# Shaping a minibinder for an Rrf2 family regulator

The first residue of the target chain, a methionine, is itself part of the binding site, along with several helices and the loops beside them. The target is an Rrf2 family transcriptional regulator from Bacillota, possibly a single domain of it, and the binder is a helical minibinder of 70 residues.

Target sequence: MRFSTRATYGLRLCFLIAIAPDKVSLQTLSKQTGHSEKYLEQLIGMLRRGGIVTSKRGAGGGYSLSRPASEITLRDMLVALEDNIDITDCASGSCSDNYCPNKKIFSYLHREIDKLLTSFTLEDMVNEYKCY

Starting binder: GSKEIAEIILETSKNLLKLLPDVFEEIRKQKGLKKKPGYKSFVRKLKKNLKRILKNPEVRKAFKAYYKSQ

Structure prediction before any mutation:
Amino acid sequence: MRFSTRATYGLRLCFLIAIAPDKVSLQTLSKQTGHSEKYLEQLIGMLRRGGIVTSKRGAGGGYSLSRPASEITLRDMLVALEDNIDITDCASGSCSDNYCPNKKIFSYLHREIDKLLTSFTLEDMVNEYKCY
Amino acid sequence: GSKEIAEIILETSKNLLKLLPDVFEEIRKQKGLKKKPGYKSFVRKLKKNLKRILKNPEVRKAFKAYYKSQ
């Protein structure tokens, strides 16, 4: 299991949106992160498709969480940002090899990692930061 | 084999342990945000999860074989 820089930057983006006192603009996020608006638009697109972030147009518009931070798990965010979060190809159920001798133990490991990733929320992440 | 199972667990644990610190390091680079954000809750949950995994007999066998081969 490996995480791309997209996951790192996307999780940071979720954090910044979560701690904002109101909706946050793309321009503000660009200033905060140092990333281009175009790149941030790509990340936000993934987060919107994953049900993490929502947008509102016009004056007073911007980005906000689509649901409470307590209901958004680390797993939800990683699935939105990565194509595959499995520990191995065999653990995902995409393994076509009927002779994978470790399939049982890798399925067990997959379930245990899913439990971990589901147990940690965006709210937990914000609370660990303790933004003042 | 057993060596592969142990190596996968070790690599996965390493990458999970780095995930949130890497995120917060990127936040720290921003001017005006506080340094040293917390991630202790995730590390504690990960350690608890790993303890449960290491109680599995097949996992214990894999690690015994792995360390014997070092």
């Amino acid at each position: 299991m490996r995480f791309s820089t997209r996951a790192t930057y996307g999780l940071r983006l979720c954090f910044l949106i979560a701690i904002a006192p109101d909706k946050v603009s793309l321009q503000t996020l660009s200033k905060q992160t140092g990333h281009s608006e175009k790149y941030l638009e790509q990340l936000i697109g993934m987060l919107r498709r994953g049900g993490i972030v929502t947008s509102k147009r016009g004056a007073g518009g911007g980005y906000s969480l689509s649901r409470p931070a307590s209901e958004i798990t680390l797993r939800d965010m990683l699935v939105a940002l990565e194509d595959n979060i499995d520990i191995t190809d065999c653990a995902s159920g995409s393994c076509s090899d009927n002779y994978c001798p470790n399939k049982k133990i890798f399925s067990y490991l997959h379930r245990e990692i899913d439990k971990l990733l589901t147990s940690f929320t965006l709210e937990d992440m914000v609370n660990e930061y303790k933004c003042y | 084999g057993s060596k592969e199972i142990a190596e996968i667990i070790l690599e996965t644990s390493k990458n999970l342990l780095k995930l949130l610190p890497d995120v917060f390091e990127e936040i720290r680079k921003q001017k005006g945000l506080k340094k040293k954000p917390g991630y202790k809750s995730f590390v504690r949950k990960l350690k608890k999860n790993l303890k449960r995994i290491l109680k599995n007999p097949e996992v214990r066998k894999a690690f015994k074989a792995y360390y014997k081969s070092q």

All structures and outcomes here are computed, by comparing modelled complexes, and none is measured. Each variant is built on the best design so far, called the current lead, and judged against it. Every swap is in the binder.

## 1. L16P

The predicted verdict on L16P is that binding is much worse. Leucine at this position in helix 1 rests against target M1, F3 and I113, whereas the proline variant cannot be placed on the target with any confidence. Proline lacks the amide hydrogen needed for helical hydrogen bonding, so it probably distorts the helix as well as removing a hydrophobic contact. The starting design remains the current lead.

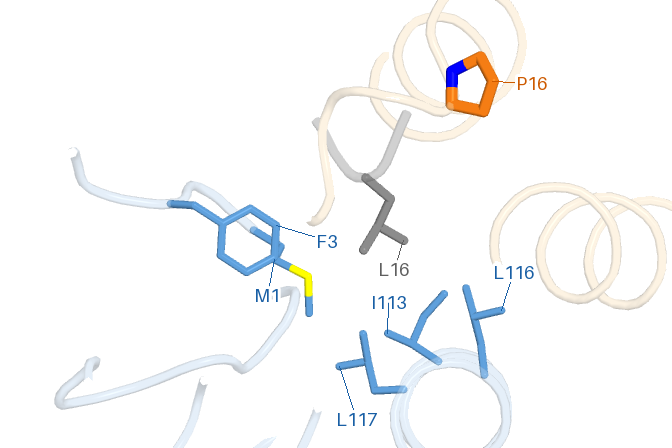
L16P laid onto the earlier design's pose near target M1, F3, I113, L116 and L117, with the old side chain gray, the new one orange and target residues blue. Throughout, dashed lines are the polar contacts of just the one model drawn; the description keeps to bonds found in a majority of the models.

## 2. G1S

G1S is predicted to be affinity-neutral. Glycine at the binder's amino terminus only grazes target N102, and serine does the same. Farther away, binder P37 picks up a contact with target Y132. A small addition at the chain end seems to matter little, and the swap is not kept.

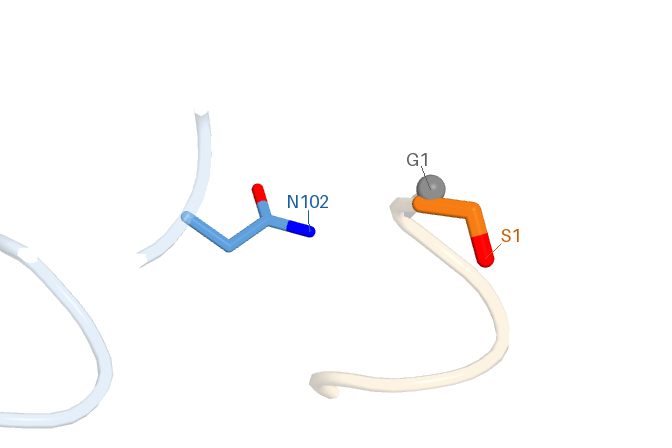
G1S beside target N102.

## 3. S13H

With S13H, the modelled complex appears more stable than that of the current lead. The serine in helix 1 has no consistent partner on the target, while histidine just reaches target I113. The larger ring may cover a little more hydrophobic surface, but so faint a contact does not fully explain the gain. This variant becomes the current lead.

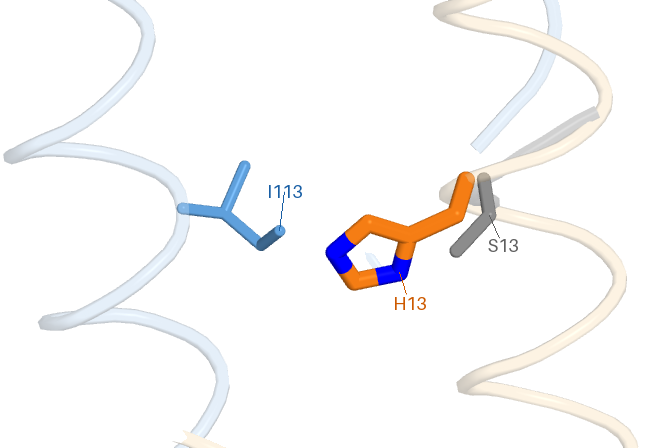
S13H beside target I113.

## 4. E25S, G38S and N56H

The variant with E25S, G38S and N56H is expected to gain affinity. In helix 1, E25 has no lasting target contact, and its replacement only brushes target R12. In the loop that follows, G38 lies lightly against target E128; serine packs against that glutamate and hydrogen-bonds to it, both backbone to backbone and through a side chain. After helix 2, N56 touches target Y108, and histidine extends the contact to I105.

Nearby contacts rearrange. Binder L19 trades target L78 for L74, binder L20 reaches target M125, and binder D22 gains a backbone hydrogen bond with target R12. Binder Y39 loses its backbone bond to target E128, and binder F42 leaves target L116.

A hydroxyl suits a carboxylate, and a ring offers more packing surface than an amide, so either G38S or N56H could plausibly help. No swap is tested alone, however, and all three pass together into the current lead.

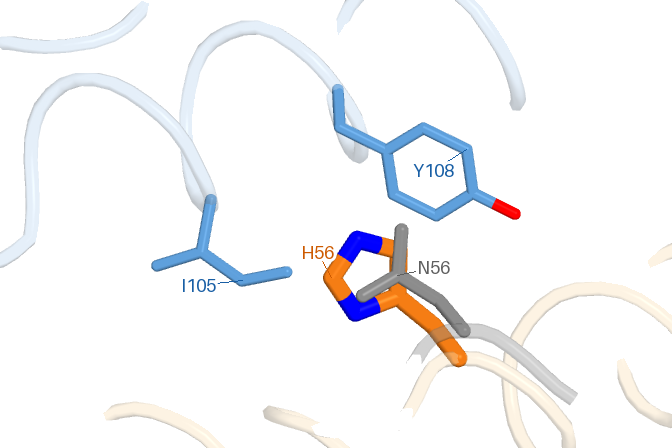
N56H beside target I105 and Y108.

## 5. I5L

If I5L is introduced, predicted binding stays about the same. Isoleucine near the start of helix 1 lies against target N102, I105 and F106, and leucine retains the latter two. Binder I8 also loses target I87, and binder R28 loses its backbone bond to target Q32. Either isomer apparently covers the hydrophobic part of this patch well enough. The current lead keeps I5.

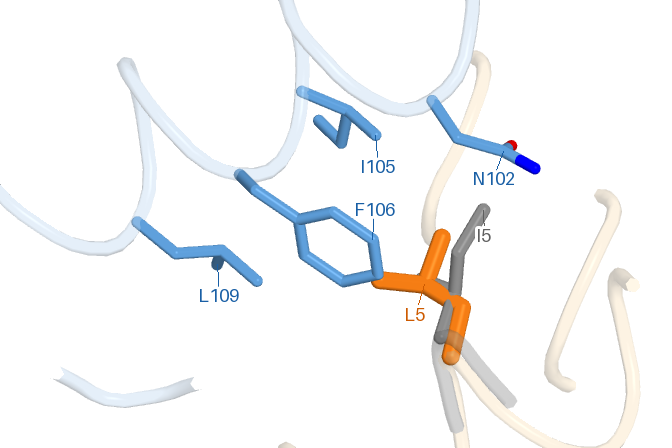
I5L among target N102, I105, F106 and L109.

## 6. D22S

For D22S, the computed verdict is that binding holds steady. Aspartate and serine at this helix 1 position both hydrogen-bond to target R12 through the binder's backbone. That probably explains why the negative charge can go, even with an arginine close by. The swap is set aside.

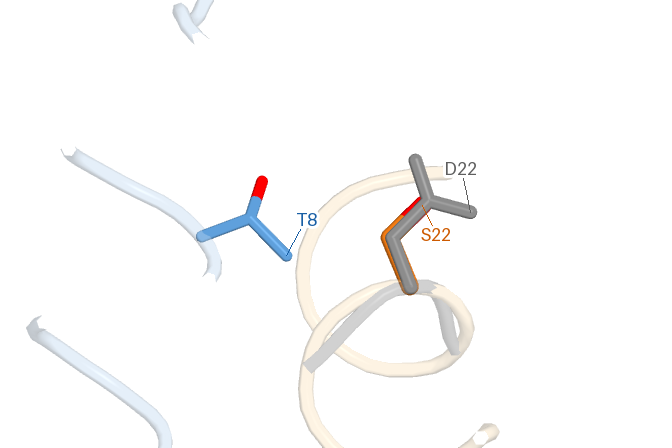
D22S shown with target T8.

## 7. L46A

The prediction classes L46A as affinity-neutral. In the current lead this helix 2 leucine makes only glancing contact with target L116, as does alanine. Shortening a hydrophobic residue appears to cost little when it covers so little of the target. The current lead is unchanged.

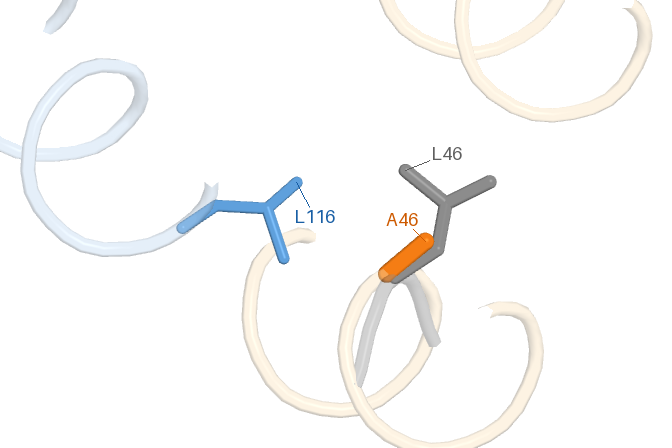
L46A beside target L116.

## 8. I53M

Carrying I53M, the modelled complex looks as stable as that of the current lead. Isoleucine in helix 2 sits against target L109 and E112, and the longer methionine also reaches I113. Binder L46 settles against target L116, but binder I27 loses target Y129 and binder V59 loses target I105. The gains and losses may cancel, and I53 stays.

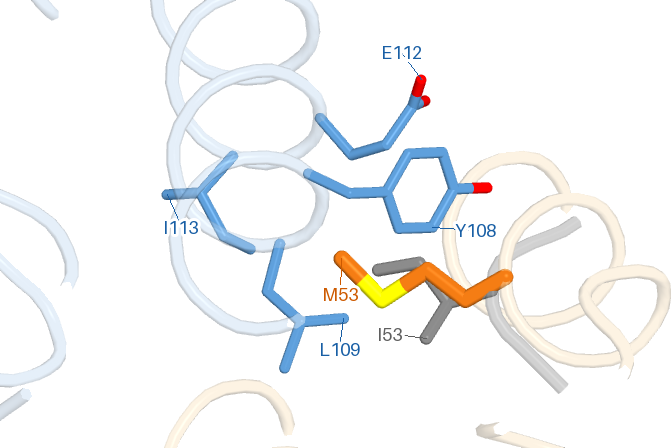
I53M among target Y108, L109, E112 and I113.

## 9. Y39H

The Y39H variant is predicted to lose affinity. This loop tyrosine scarcely meets target E128. Histidine makes a backbone hydrogen bond to that residue, and both packs against and hydrogen-bonds to target Y129.

Helix 1 changes too. Binder L19 moves from target L74 to L78, and binder L20 from target M125 to Y129. At target R12, binder E26 gains packing while binder D22 loses its backbone bond. The richer contacts at position 39 do not explain the decline, which may instead reflect less favorable seating of helix 1. The current lead retains Y39.

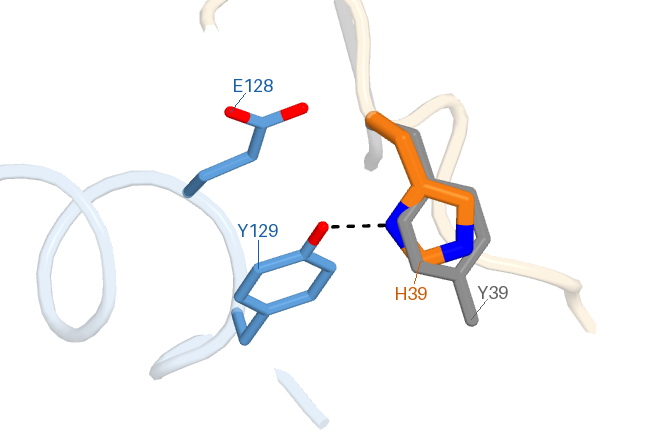
Y39H beside target E128 and Y129.

## 10. K45R

Introducing K45R should leave modelled binding roughly where it is. Lysine in helix 2 lies against target S119 and F120. Arginine keeps the F120 contact, hydrogen-bonds to the backbone of S119 and forms a salt bridge with target D124. Such polar contacts often yield little because water competes for the same groups, which may be the case here. The swap is not adopted.

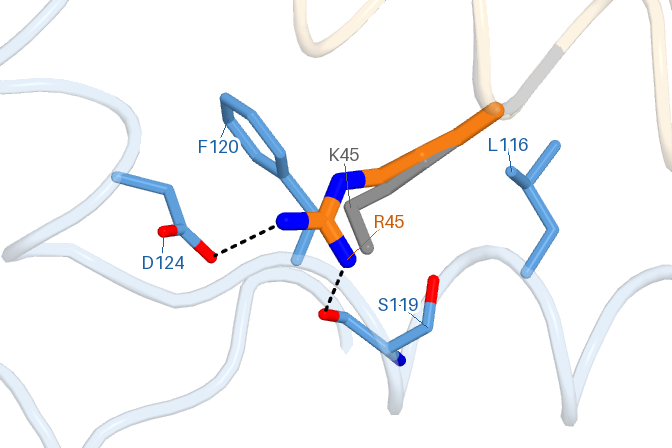
K45R among target L116, S119, F120 and D124.

## 11. L20R

The verdict on L20R is a sharp fall in predicted binding. Leucine in helix 1 nestles against target F120 and M125, but arginine finds no stable partner. Binder V23 also loses its contact with target T8 and its backbone bond to target R12, and binder R28 loses its bond to the backbone of target K31. Binder P37 and Y39 gain packing on target Y132 and E128, respectively.

An aromatic ring and a methionine offer a charged group little in return for shedding its water. The likely reading is that this position needs a hydrophobic side chain, and the current lead keeps its leucine.

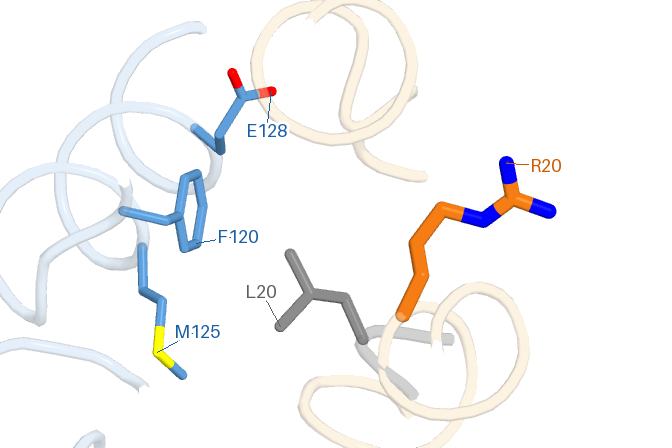
L20R near target F120, M125 and E128.

## 12. E4V

E4V registers as affinity-neutral in the prediction. Glutamate at the start of helix 1 leans on target F106, which the shorter valine hardly reaches. Binder R28 again loses its backbone bond to target Q32. Neither the charge nor the length of E4 seems essential, but the swap offers no advantage and is dropped.

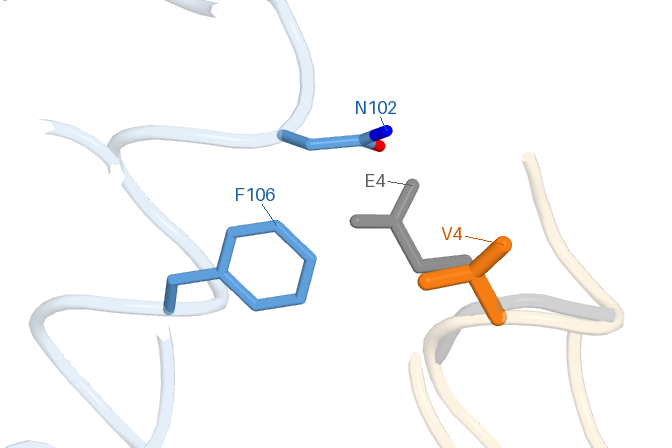
E4V near target N102 and F106.

## 13. T12Q, L16F and F24M

With T12Q, L16F and F24M together, the modelled complex appears far less stable than that of the current lead. All three lie in helix 1. At position 12, threonine touches target M1 and I113; glutamine gives up I113 and adds a hydrogen bond to the M1 backbone. At position 16, leucine now contacts only target F3, while phenylalanine also reaches I113, L116 and L117. At position 24, phenylalanine spans target F15, M125, E128 and Y129, of which methionine keeps F15 and Y129.

Elsewhere, binder R52 gains packing on target E112, binder I8 loses target I87, and binder R28 loses its hydrogen bonds to target K31 and Q32. Crowding at position 16 or poorer coverage at position 24 could be responsible, but the effects cannot be separated. None of the swaps is kept.

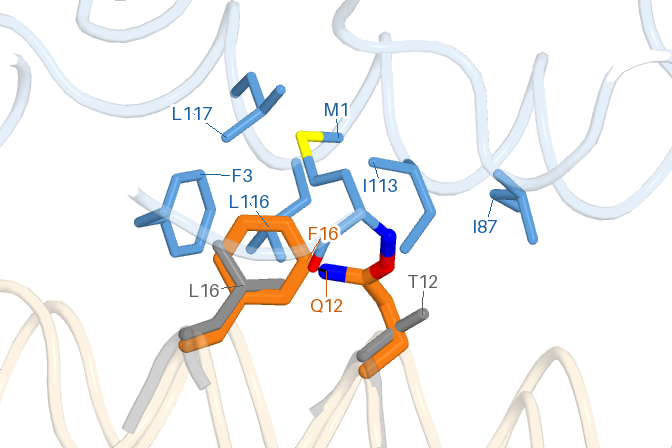
L16F and T12Q among target M1, F3, I87, I113, L116 and L117.

## 14. R52H

The R52H variant is expected to keep the affinity of the current lead. Arginine in helix 2 forms a salt bridge with target E112, whereas histidine simply rests against it. Binder R28 and Q30 lose hydrogen bonds to target Q32, and binder V59 loses target I105. The salt bridge therefore appears dispensable, at least when a packing contact replaces it. R52 stays in the current lead.

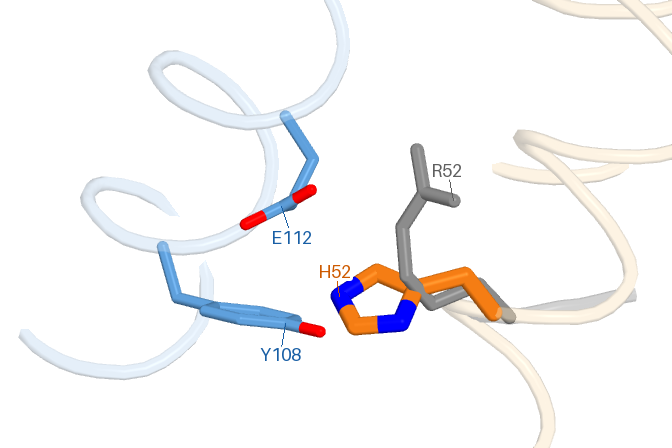
R52H near target Y108 and E112.

## 15. I9V

If I9V is made, computed binding changes little. Isoleucine and valine at this helix 1 position both contact target L109. Valine is one carbon smaller but still branched and nonpolar, which seems sufficient here. The swap is not carried forward.

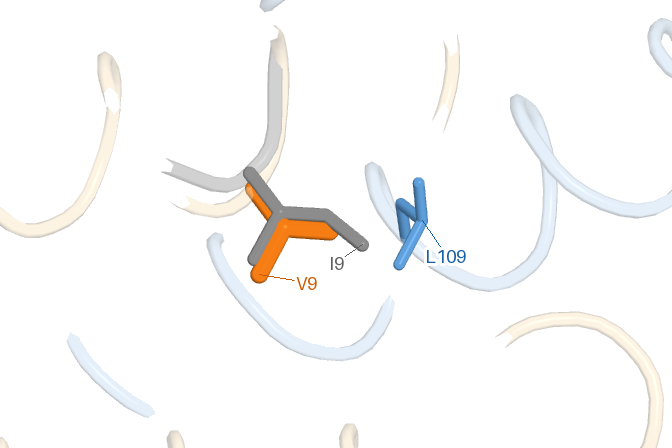
I9V beside target L109.

## 16. F24R, F42Y and E58K

For F24R, F42Y and E58K, the predicted verdict is much weaker binding. Arginine at position 24 holds none of the phenylalanine's contacts with target F15, M125, E128 and Y129. In helix 2, F42 packs against target L74 and F120 and makes a backbone hydrogen bond to E128, but tyrosine retains only F120. In helix 3, E58 lies against target I105, which lysine only skims.

The binder shifts on the target. Binder D22 and V23 lose their backbone bonds to target R12, V23 moves from target T8 to F15, and binder P37 meets target Y132. Placing a charge in the largely nonpolar site around position 24 is a plausible cause, although the new hydroxyl and the charge reversal may contribute. The current lead stands.

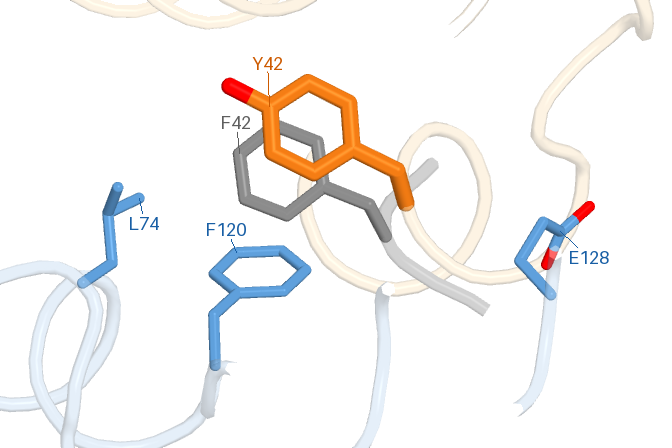
F42Y near target L74, F120 and E128.

## 17. E4L, L19W and K45Q

Together, E4L, L19W and K45Q are predicted to be strongly affinity-reducing. Leucine at position 4 preserves the contact with target F106. In the middle of helix 1, L19 fits against target F3, L11 and L74; tryptophan adds A7, L78 and a hydrogen bond to T8. Glutamine at position 45 trades the lysine's packing on target S119 and F120 for faint contact with L116 and S119.

Binder S25 and Y39 gain hydrogen bonds to target R12 and E128, respectively, and binder Q30 meets target L16. Meanwhile, binder L20 loses target M125, and binder R28 loses its packing and backbone bond with target Q32. Tryptophan may be too bulky for this site despite touching more of it, but no variant isolates that swap. All three are discarded.

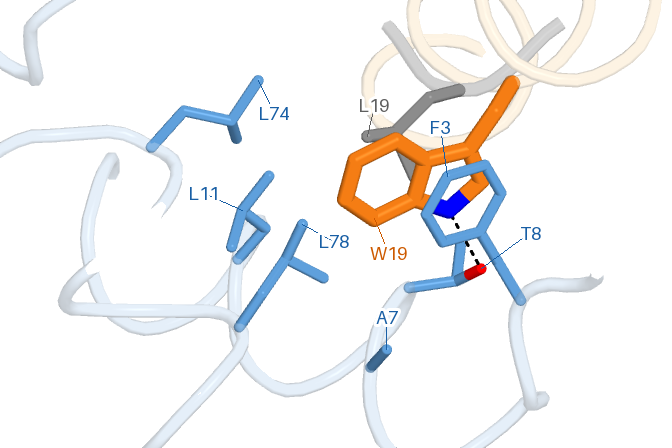
L19W among target F3, A7, T8, L11, L74 and L78.

## The final design

The best design overall is variant 4, which carries S13H, E25S, G38S and N56H. Its predicted binding is far better than that of the starting design, and its interface is modelled with confidence, though whether it really binds is unknown.

Final binder: GSKEIAEIILETHKNLLKLLPDVFSEIRKQKGLKKKPSYKSFVRKLKKNLKRILKHPEVRKAFKAYYKSQ

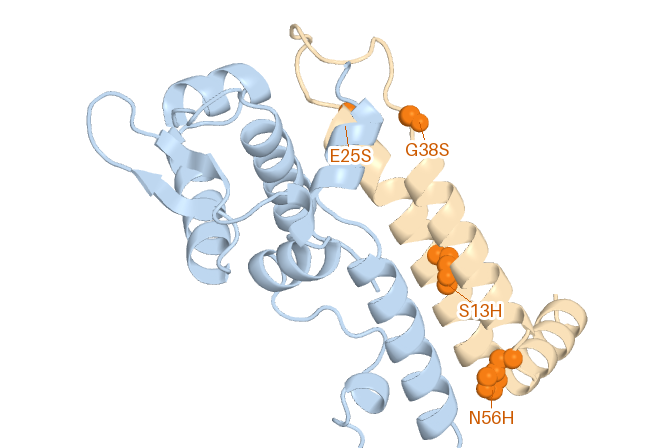
The whole final complex, with the target pale blue, the binder pale orange and the side chains that differ from the start shown as orange spheres.

## What this target wants from a binder

The predictions favor a hydrophobic stripe along binder helix 1. Binder I5, I8 and I9 cover the region around target I105, F106 and L109. Binder L16, L19 and V23 meet the stretch from target F3 to R12, while binder L20 and F24, joined by F42 from helix 2, cover target F15, L74, F120 and M125. The evidence points to leucines at 16 and 20, and less directly to leucine at 19 and phenylalanines at 24 and 42.

Around this core, the predictions favor histidine at binder position 13 and, as a set, serines at 25 and 38 with histidine at 56. That set brings hydrogen bonds to target E128 and wider packing on target I105 and Y108. Binder position 39 does better with tyrosine than histidine. Similar nonpolar residues are tolerated at binder positions 5, 9 and 53, and there is latitude at 1, 4, 22, 45, 46 and 52.

The clearest swaps to avoid are proline at 16 and arginine at 20. Larger rings at 16 or 19 and replacements for F24 or F42 are also suspect, though they appear only in combinations. Added contacts alone do not ensure better predicted binding, and the modelled target seems to care more that the hydrophobic stripe stays well seated than that a salt bridge is gained or lost.